Nanobody mutations at the surface of a DUF2769 protein

The site on this bacterial DUF2769 domain-containing protein presents a binder with mixed chemistry. Nonpolar methionines and prolines lie among glutamines, charged side chains and loop backbone, so covering the greasy parts risks stripping water from polar groups. All structures and outcomes described here come from computation, not from binding measurements.

Target sequence: MPRVEYNQDNAQKCQCGVCPVQTQSECVKNLMMKMKQMKAQMEQTPENKMPEPKDMPGLYCAIGKAYCQDLDPTKGCVCPTCDVWKENNLKSKYYCQKGNAEVIG

Starting nanobody: QVQLVESGGGLVQPGGSLRLSCVASGFPSEYNLRARYGWFRQAPGKEREGLSRIGFGYFLFTSYSDSVKGRFTISRDNAKNTVYLQMNSLKPEDTAVYYCARKDSGLGSSDEYDYWGQGTQVTVSS

Co-folded model of the target and the binder:
């Protein structure tokens, strides 16, 4: 069992979408545009599917290091205020740079 | 001072549609960025039932109970601090008071919503 599950329940709680480490990344902005386009198609089909991990700009505590290489780790990580982090008793920060919770806790 | 106000309920025939709104007001703007919402309903003599949830941030994930999946759609408009529930293909068993609820990330218990609206009545009958 993974320490943090990659599922819709955790995705809706995930704070990575508002994290300063990635808000200025052009790579992340492009992923968000791609996901917005996909979501428009999904509104005609009621299923809300999880994207492939490489296309997910979040839940790095579940999936590991960000695919995007232009994140800014000098910005403040918001993981300690995240409900996913709290519910799974995580202790680390910057999963997007260092790896998932299985690797760094 | 902070509050959630539902609207858009009413009487509708089976097979019809309604769109509920939930307006959040009085919340500090920094908490609005990390607020997640859910829709619930309660019919007389029954337990409150969770229907749908919506997250926050750049990517808005949603989830639905089996009883409404495929018929109801949750969405949000951050500029208006409003959450919507589009209800299609309504059935008599959807008759209930509908509530929106809000959880500010990092506050309180993660297993319970912090704020609740007063509710709006939805009645589905011929």
């Amino acid at each position: 069992m993974p320490r943090v599950e990659y599922n819709q329940d955790n995705a809706q709680k995930c704070q990575c979408g508002v994290c300063p480490v990635q808000t200025q990344s052009e790579c992340v902005k492009n992923l968000m545009m791609k996901m917005k386009q996909m979501k428009a198609q999904m509104e005609q089909t009621p299923e809300n599917k999880m994207p492939e991990p490489k296309d997910m700009p979040g839940l790095y505590c579940a999936i590991g290091k960000a695919y995007c290489q232009d994140l800014d780790p000098t910005k403040g990580c918001v993981c300690p205020t995240c409900d996913v982090w709290k519910e799974n008793n995580l202790k680390s920060k910057y999963y997007c740079q260092k790896g998932n919770a299985e690797v760094i806790g | 001072q902070v509050q959630l106000v539902e609207s858009g309920g009413g009487l509708v025939q089976p097979g019809g549609s309604l769109r509920l709104s939930c307006v959040a007001s009085g919340f500090p703007s920094e908490y609005n960025l990390r607020a997640r919402y859910g829709w619930f309903r309660q019919a007389p003599g029954k337990e409150r039932e969770g229907l749908s949830r919506i997250g926050f941030g750049y990517f808005l994930f949603t989830s639905y109970s089996d009883s409404v999946k495929g018929r109801f759609t949750i969405s949000r408009d951050n500029a208006k601090n409003t959450v919507y529930l589009q209800m299609n293909s309504l059935k008599p068993e959807d008759t209930a008071v509908y509530y929106c609820a809000r959880k500010d990330s990092g506050l309180g218990s993660s297993d319970e919503y912090d704020y609740w609206g007063q509710g709006t009545q939805v009645t589905v009958s011929s």

Numbering is sequential along each chain and follows no antibody scheme. Each candidate is built on and compared with the working design, the best one so far.

The first candidate combines R53N, G55Y and F59V in CDR2 and is predicted to impair binding severely. In the starting binder, Arg53 forms a salt bridge with target Asp9 and rests against Gln12, Gly55 grazes that glutamine, and Phe59 lies on target Met32 and Met35. The mutant cannot be placed reliably on the target. Lost charge pairing, crowding and reduced nonpolar contact are all plausible causes, and they cannot be separated here.

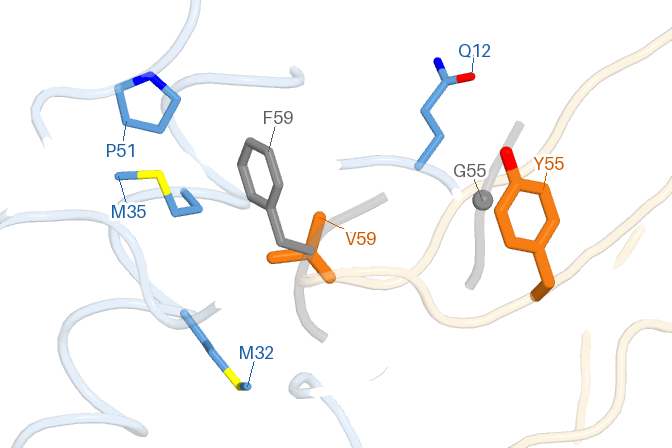
F59V and G55Y are shown with old side chains in gray, new ones in orange, and target Gln12, Met32, Met35 and Pro51 in blue. Dashes in these pictures mark polar contacts in a single prediction; the text counts only contacts that most of the models share.

R34E, in CDR1, is expected to reduce affinity. Binder Arg34 only brushes target Gln15, Val18 and Thr81, yet the glutamate variant has no dependable modelled pose. Such light contacts do not explain the loss, although the reversed charge or shorter reach may contribute.

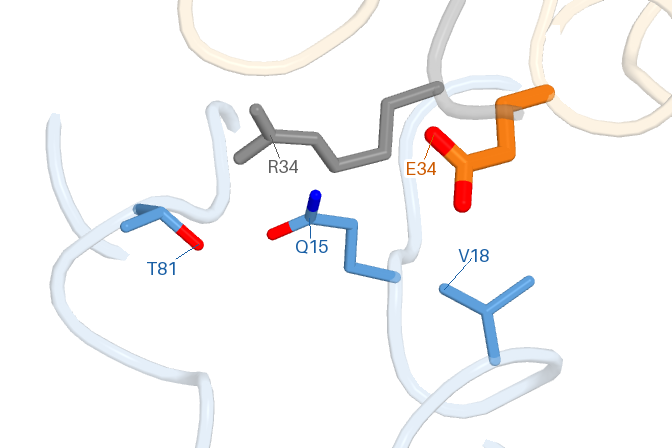
R34E is shown with target Gln15, Val18 and Thr81.

S105T, in CDR3, leaves predicted binding essentially unchanged. Binder Ser105 hydrogen bonds to target Gln15 and the backbone of Thr81, whereas threonine simply leans on Gln15. Binder Arg53 also loses contact with target Gln12. The added packing may offset the lost bonds, and the starting sequence remains the working design.

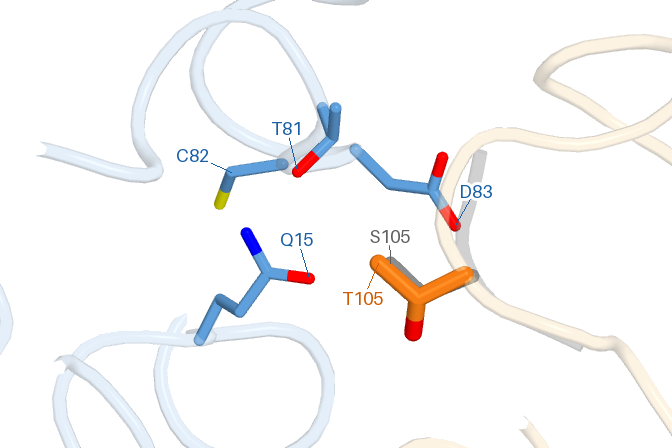
S105T appears beside target Gln15, Thr81, Cys82 and Asp83.

Combining F56G and F59Y in CDR2 with L107S in CDR3 gives a better predicted binder, which becomes the working design. Binder Phe56 covers target Lys13, Cys14, Gln15 and Val18, while the glycine replacing it only skims Gln12. At binder position 59, tyrosine keeps the contact with target Met32, trades Met35 for Cys14, Gly17, Met56 and Pro57, and hydrogen bonds to the backbones of Gly17 and Pro57. Binder Ser107 just reaches target Lys86, where leucine has no consistent partner.

Elsewhere, binder Leu33 gains contact with target Val18, while binder Arg53 and Tyr58 release target Gln12 and Gly17, respectively. Removing one ring may let the tyrosine settle where its hydroxyl can satisfy the target's backbone, but no single mutation can be credited.

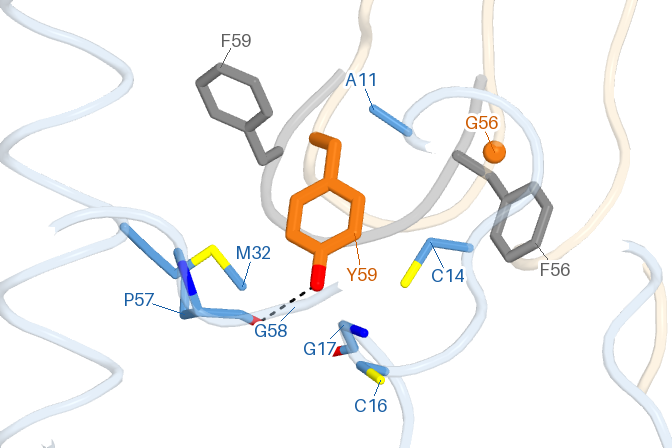
F59Y and F56G are shown among target residues including Cys14, Gly17, Met32 and Pro57.

S105Y is expected to hurt binding. Like serine, the tyrosine contacts target Gln15, and it also reaches Val78, but its hydrogen bond to Thr81 is no longer to the backbone. Binder Ser107 gains a backbone hydrogen bond to target Lys86, while binder Gly106 loses its bond to target Asp83 and binder Arg34 leaves target Gln15. Since threonine is tolerated here, the large ring probably displaces its neighbours.

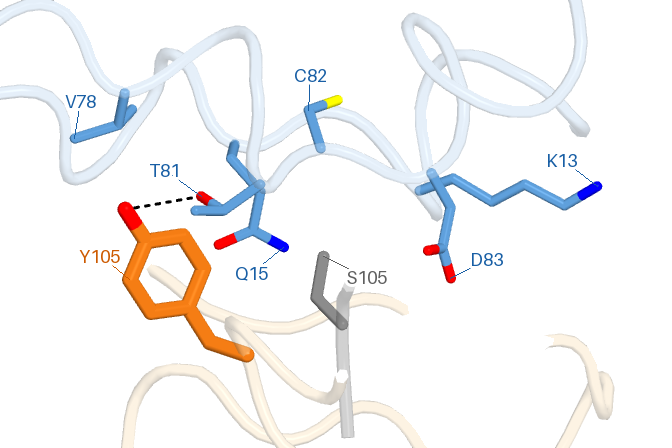
S105Y is drawn with nearby target residues, including Gln15, Val78, Thr81 and Asp83.

The CDR1 mutation R36W yields a far poorer predicted binder. Binder Arg36 lies along target Lys13 and forms a salt bridge with Asp83, and no reliable complex emerges with tryptophan in its place. A rigid, neutral ring cannot pair with a carboxylate as arginine does, which is a likely reason for the loss.

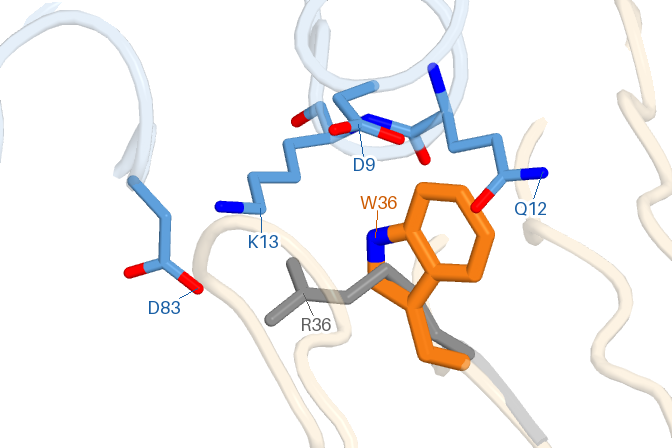
R36W is overlaid on the earlier design's pose, with target Asp9, Gln12, Lys13 and Asp83.

G55L, in CDR2, is expected to reduce affinity sharply. Binder Gly55 makes only glancing contact with target Gln12, and the leucine variant's placement is uncertain. The position may lack room for a side chain or need a backbone shape that favors glycine. Either reading also fits the earlier candidate containing G55Y.

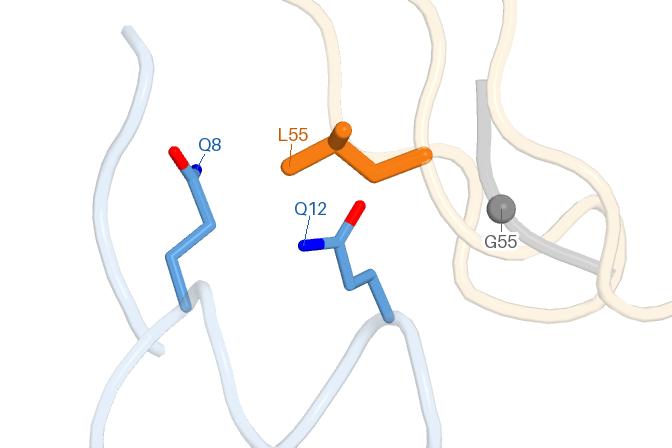
G55L is shown near target Gln8 and Gln12.

Together, R36L, F61N and S105N, one in each CDR, are predicted to impair binding greatly. They remove the arginine that pairs with target Asp83 and the serine that bonds to target Gln15 and Thr81. They also remove binder Phe61, whose ring sits among target Ala11, Gln12, Met35, Met50, Pro51 and Met56. Asparagine seems a poor match for that largely nonpolar patch, but the mutant has no trustworthy pose and the loss cannot be apportioned.

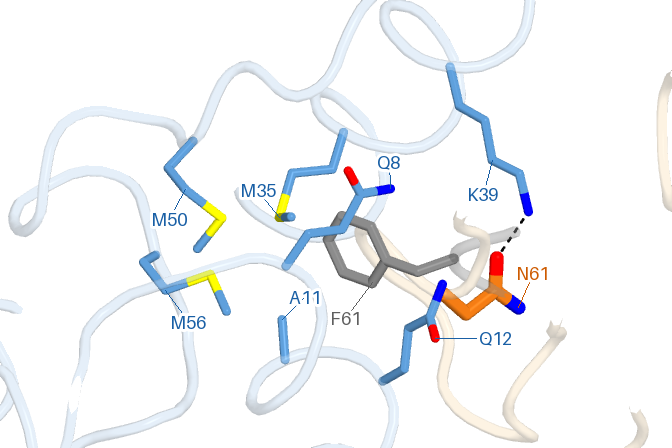
F61N is shown with target residues including Ala11, Met35, Met50 and Met56.

R34N makes a poorer predicted binder. In the working design, Arg34 lies against target Gln15 and Val18 and hydrogen bonds to Thr81, whereas asparagine retains only Val18. Binder Arg36 picks up target Gln12 and binder Tyr59 picks up target Met35, but the backbone of binder Leu60 loses its bond to target Lys39. Asparagine appears too short to span the arginine's partners.

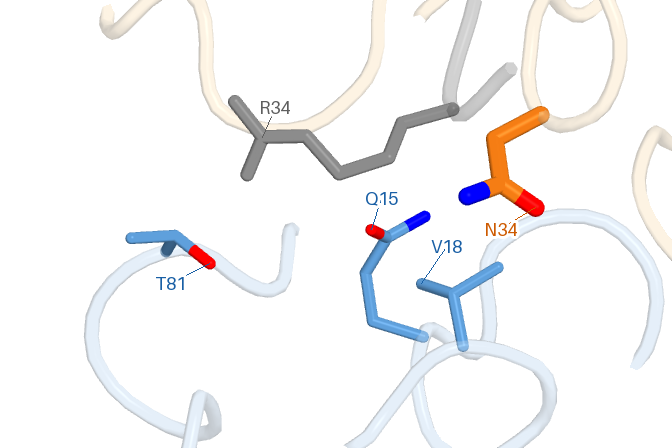
R34N appears with target Gln15, Val18 and Thr81.

R34H is expected to hurt as well. Histidine touches target Val18 and hydrogen bonds to Gln15, but makes no bond to Thr81. In the binder's framework, Lys69 exchanges its salt bridge with target Glu47 for contact with Pro46. The glutamate, asparagine and histidine results together suggest that arginine's length, its positive charge or both matter here.

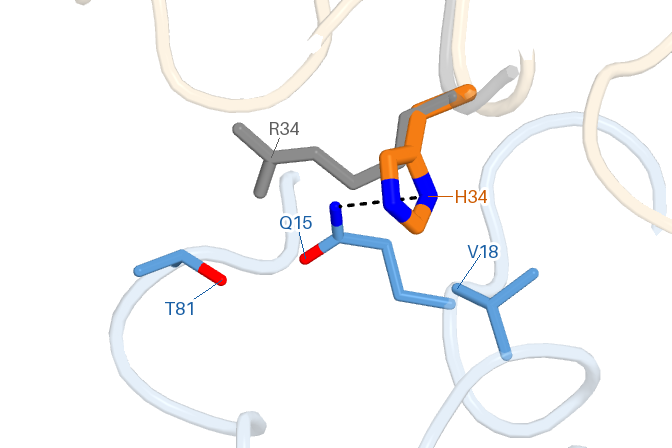
R34H is drawn beside target Gln15, Val18 and Thr81.

L60D, in CDR2, is predicted to improve binding substantially and enters the working design. Both leucine and aspartate hydrogen bond to target Lys39 through their backbone. Binder Gly56 gains a backbone-to-backbone bond with target Gln12, while binder Ser105 loses its bond to target Gln15. A carboxylate near a lysine may be electrostatically favorable, but no salt bridge is modelled, and the contacts only partly explain so large a gain.

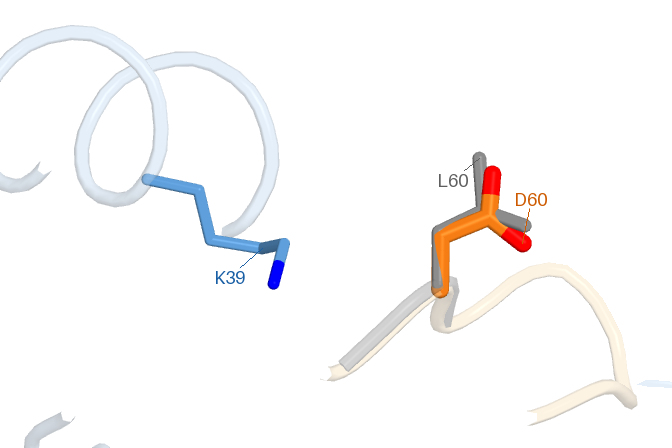
L60D is shown with target Lys39.

The candidate carrying R34E in CDR1 with D104Q and G106A in CDR3 is a much poorer predicted binder. Binder Glu34 keeps target Val18 but loses Gln15, and binder Gln104 lacks the aspartate's faint contact with target Asp83. The backbone of binder Gly106 hydrogen bonds to target Thr81, Asp83 and Lys86, whereas alanine merely grazes Gln15.

Binder Gly56, Thr62 and Ser105 also lose hydrogen bonds, despite new packing by binder Arg53 and Tyr58. The pattern suggests a broad shift of the interface. R34E is already unfavorable alone in the starting design, so the alanine need not account for the whole loss.

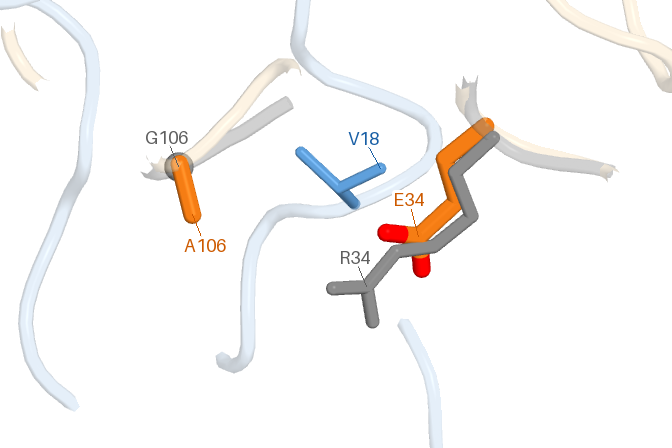
G106A and R34E are shown with target Val18, with the old binder superimposed on the new pose.

L33T, F61N and G106R, spread across the three CDRs, are expected to reduce affinity drastically. They replace a leucine at the edge of target Val18, the ring that covers target Gln8, Ala11, Met35, Pro51 and Met56, and the hydrogen-bonding CDR3 glycine. The resulting complex is too uncertain to interpret. Both candidates containing F61N fare badly, although neither isolates it.

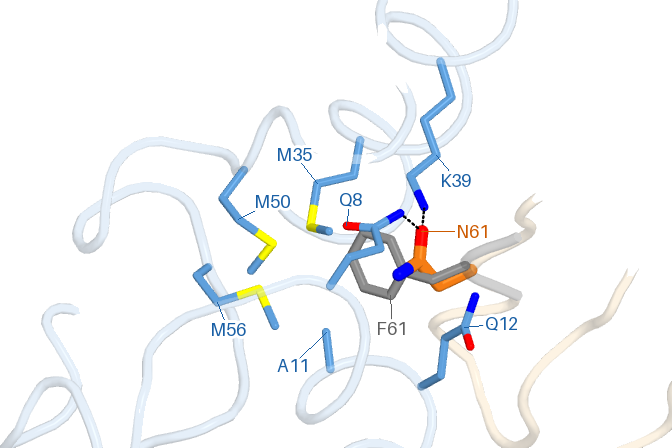
F61N appears among target residues including Gln8, Ala11, Met35 and Met56.

G57M, in CDR2, is expected to hurt binding badly. Binder Gly57 lightly contacts target Cys14, Gly17, Val18 and Met32, while methionine presses on Gly17. Binder Tyr58 gains contact with target Met32 and binder Ser105 regains its bond to target Gln15, but binder Thr62 loses its backbone bond to target Gln8. These modest changes do not account for the size of the loss, which may reflect strain in a closely fitted loop.

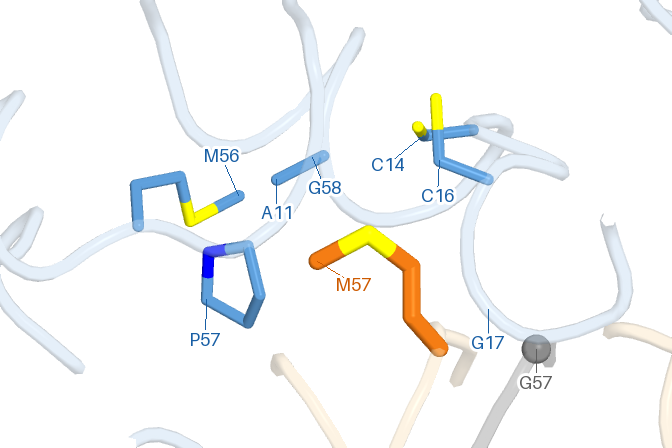
G57M is shown with target residues including Cys14, Gly17, Met56 and Pro57.

G106E is predicted to impair binding. Glutamate rests on target Thr81 but makes none of the glycine's backbone bonds to Thr81, Asp83 and Lys86. Binder Gly56 also loses its bond with target Gln12, although binder Phe61 gains target Met50 and binder Ser105 bonds to target Lys86. A side chain here probably obstructs close backbone approach, consistent with the alanine and arginine candidates, and this one may also repel target Asp83.

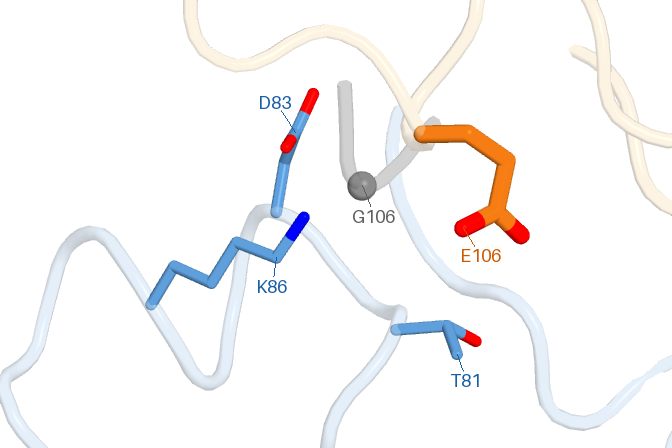
G106E is drawn with target Thr81, Asp83 and Lys86.

Y58T, in CDR2, is expected to enhance affinity and is kept. Binder Tyr58 lies against target Val18, whereas threonine only skims Gly17, Val18, Met32 and Lys36. No new firm contact explains the gain, though a smaller side chain may be easier to accommodate.

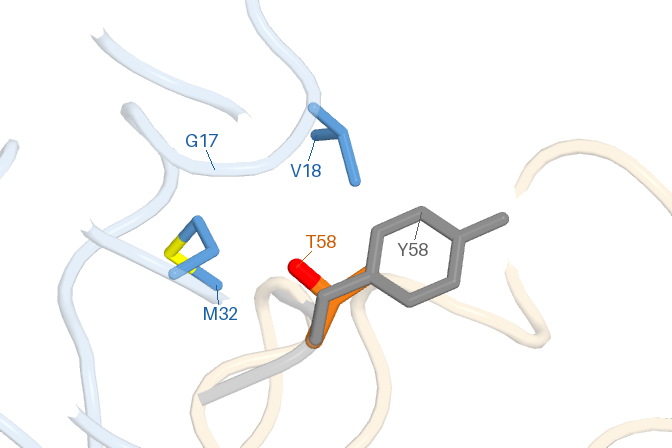
Y58T is shown beside target Gly17, Val18 and Met32.

The best design overall carries F56G, Y58T, F59Y, L60D and L107S. It is a far better predicted binder than the start, and its interface is modelled with confidence.

Final sequence: QVQLVESGGGLVQPGGSLRLSCVASGFPSEYNLRARYGWFRQAPGKEREGLSRIGGGTYDFTSYSDSVKGRFTISRDNAKNTVYLQMNSLKPEDTAVYYCARKDSGSGSSDEYDYWGQGTQVTVSS

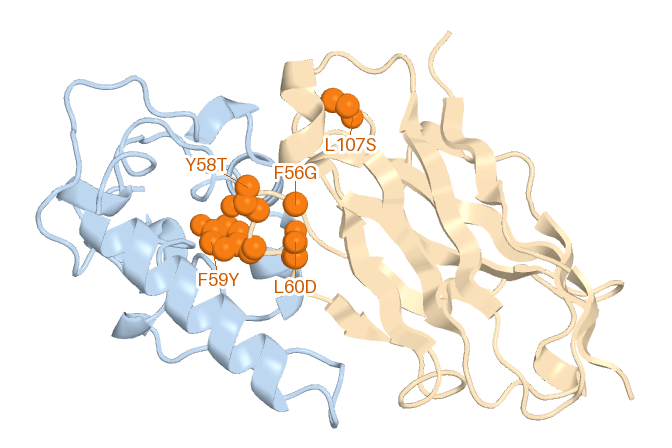
The whole final complex is shown with the target in pale blue, the binder in pale orange and the side chains that differ from the start as orange spheres.

Against this target, the predictions favor a CDR2 with two aromatic anchors among small residues. Binder Tyr59 contacts target Met32 and Met56 while bonding to the backbones of Gly17 and Pro57, and binder Phe61 covers target Ala11, Met35, Pro51 and Met56. Support for both comes from contacts and combined mutations only, as it does for binder Gly56. Around them, the binder does best with glycine at 55 and 57, threonine over tyrosine at 58, and aspartate over leucine at 60, near target Lys39.

In CDR1, the predictions favor Arg34 reaching across target Gln15 and Val18, and Arg36 pairing with target Asp83. In CDR3, they favor serine or threonine at 105 and glycine at 106, whose backbone meets target Thr81, Asp83 and Lys86. The binder's framework adds contacts from Ser63, Tyr64 and Lys69, which no candidate varies. The changes to avoid are replacing either CDR1 arginine, adding bulk at binder positions 55, 57 or 106, placing a large ring at 105 and, less certainly, removing the rings at 59 and 61.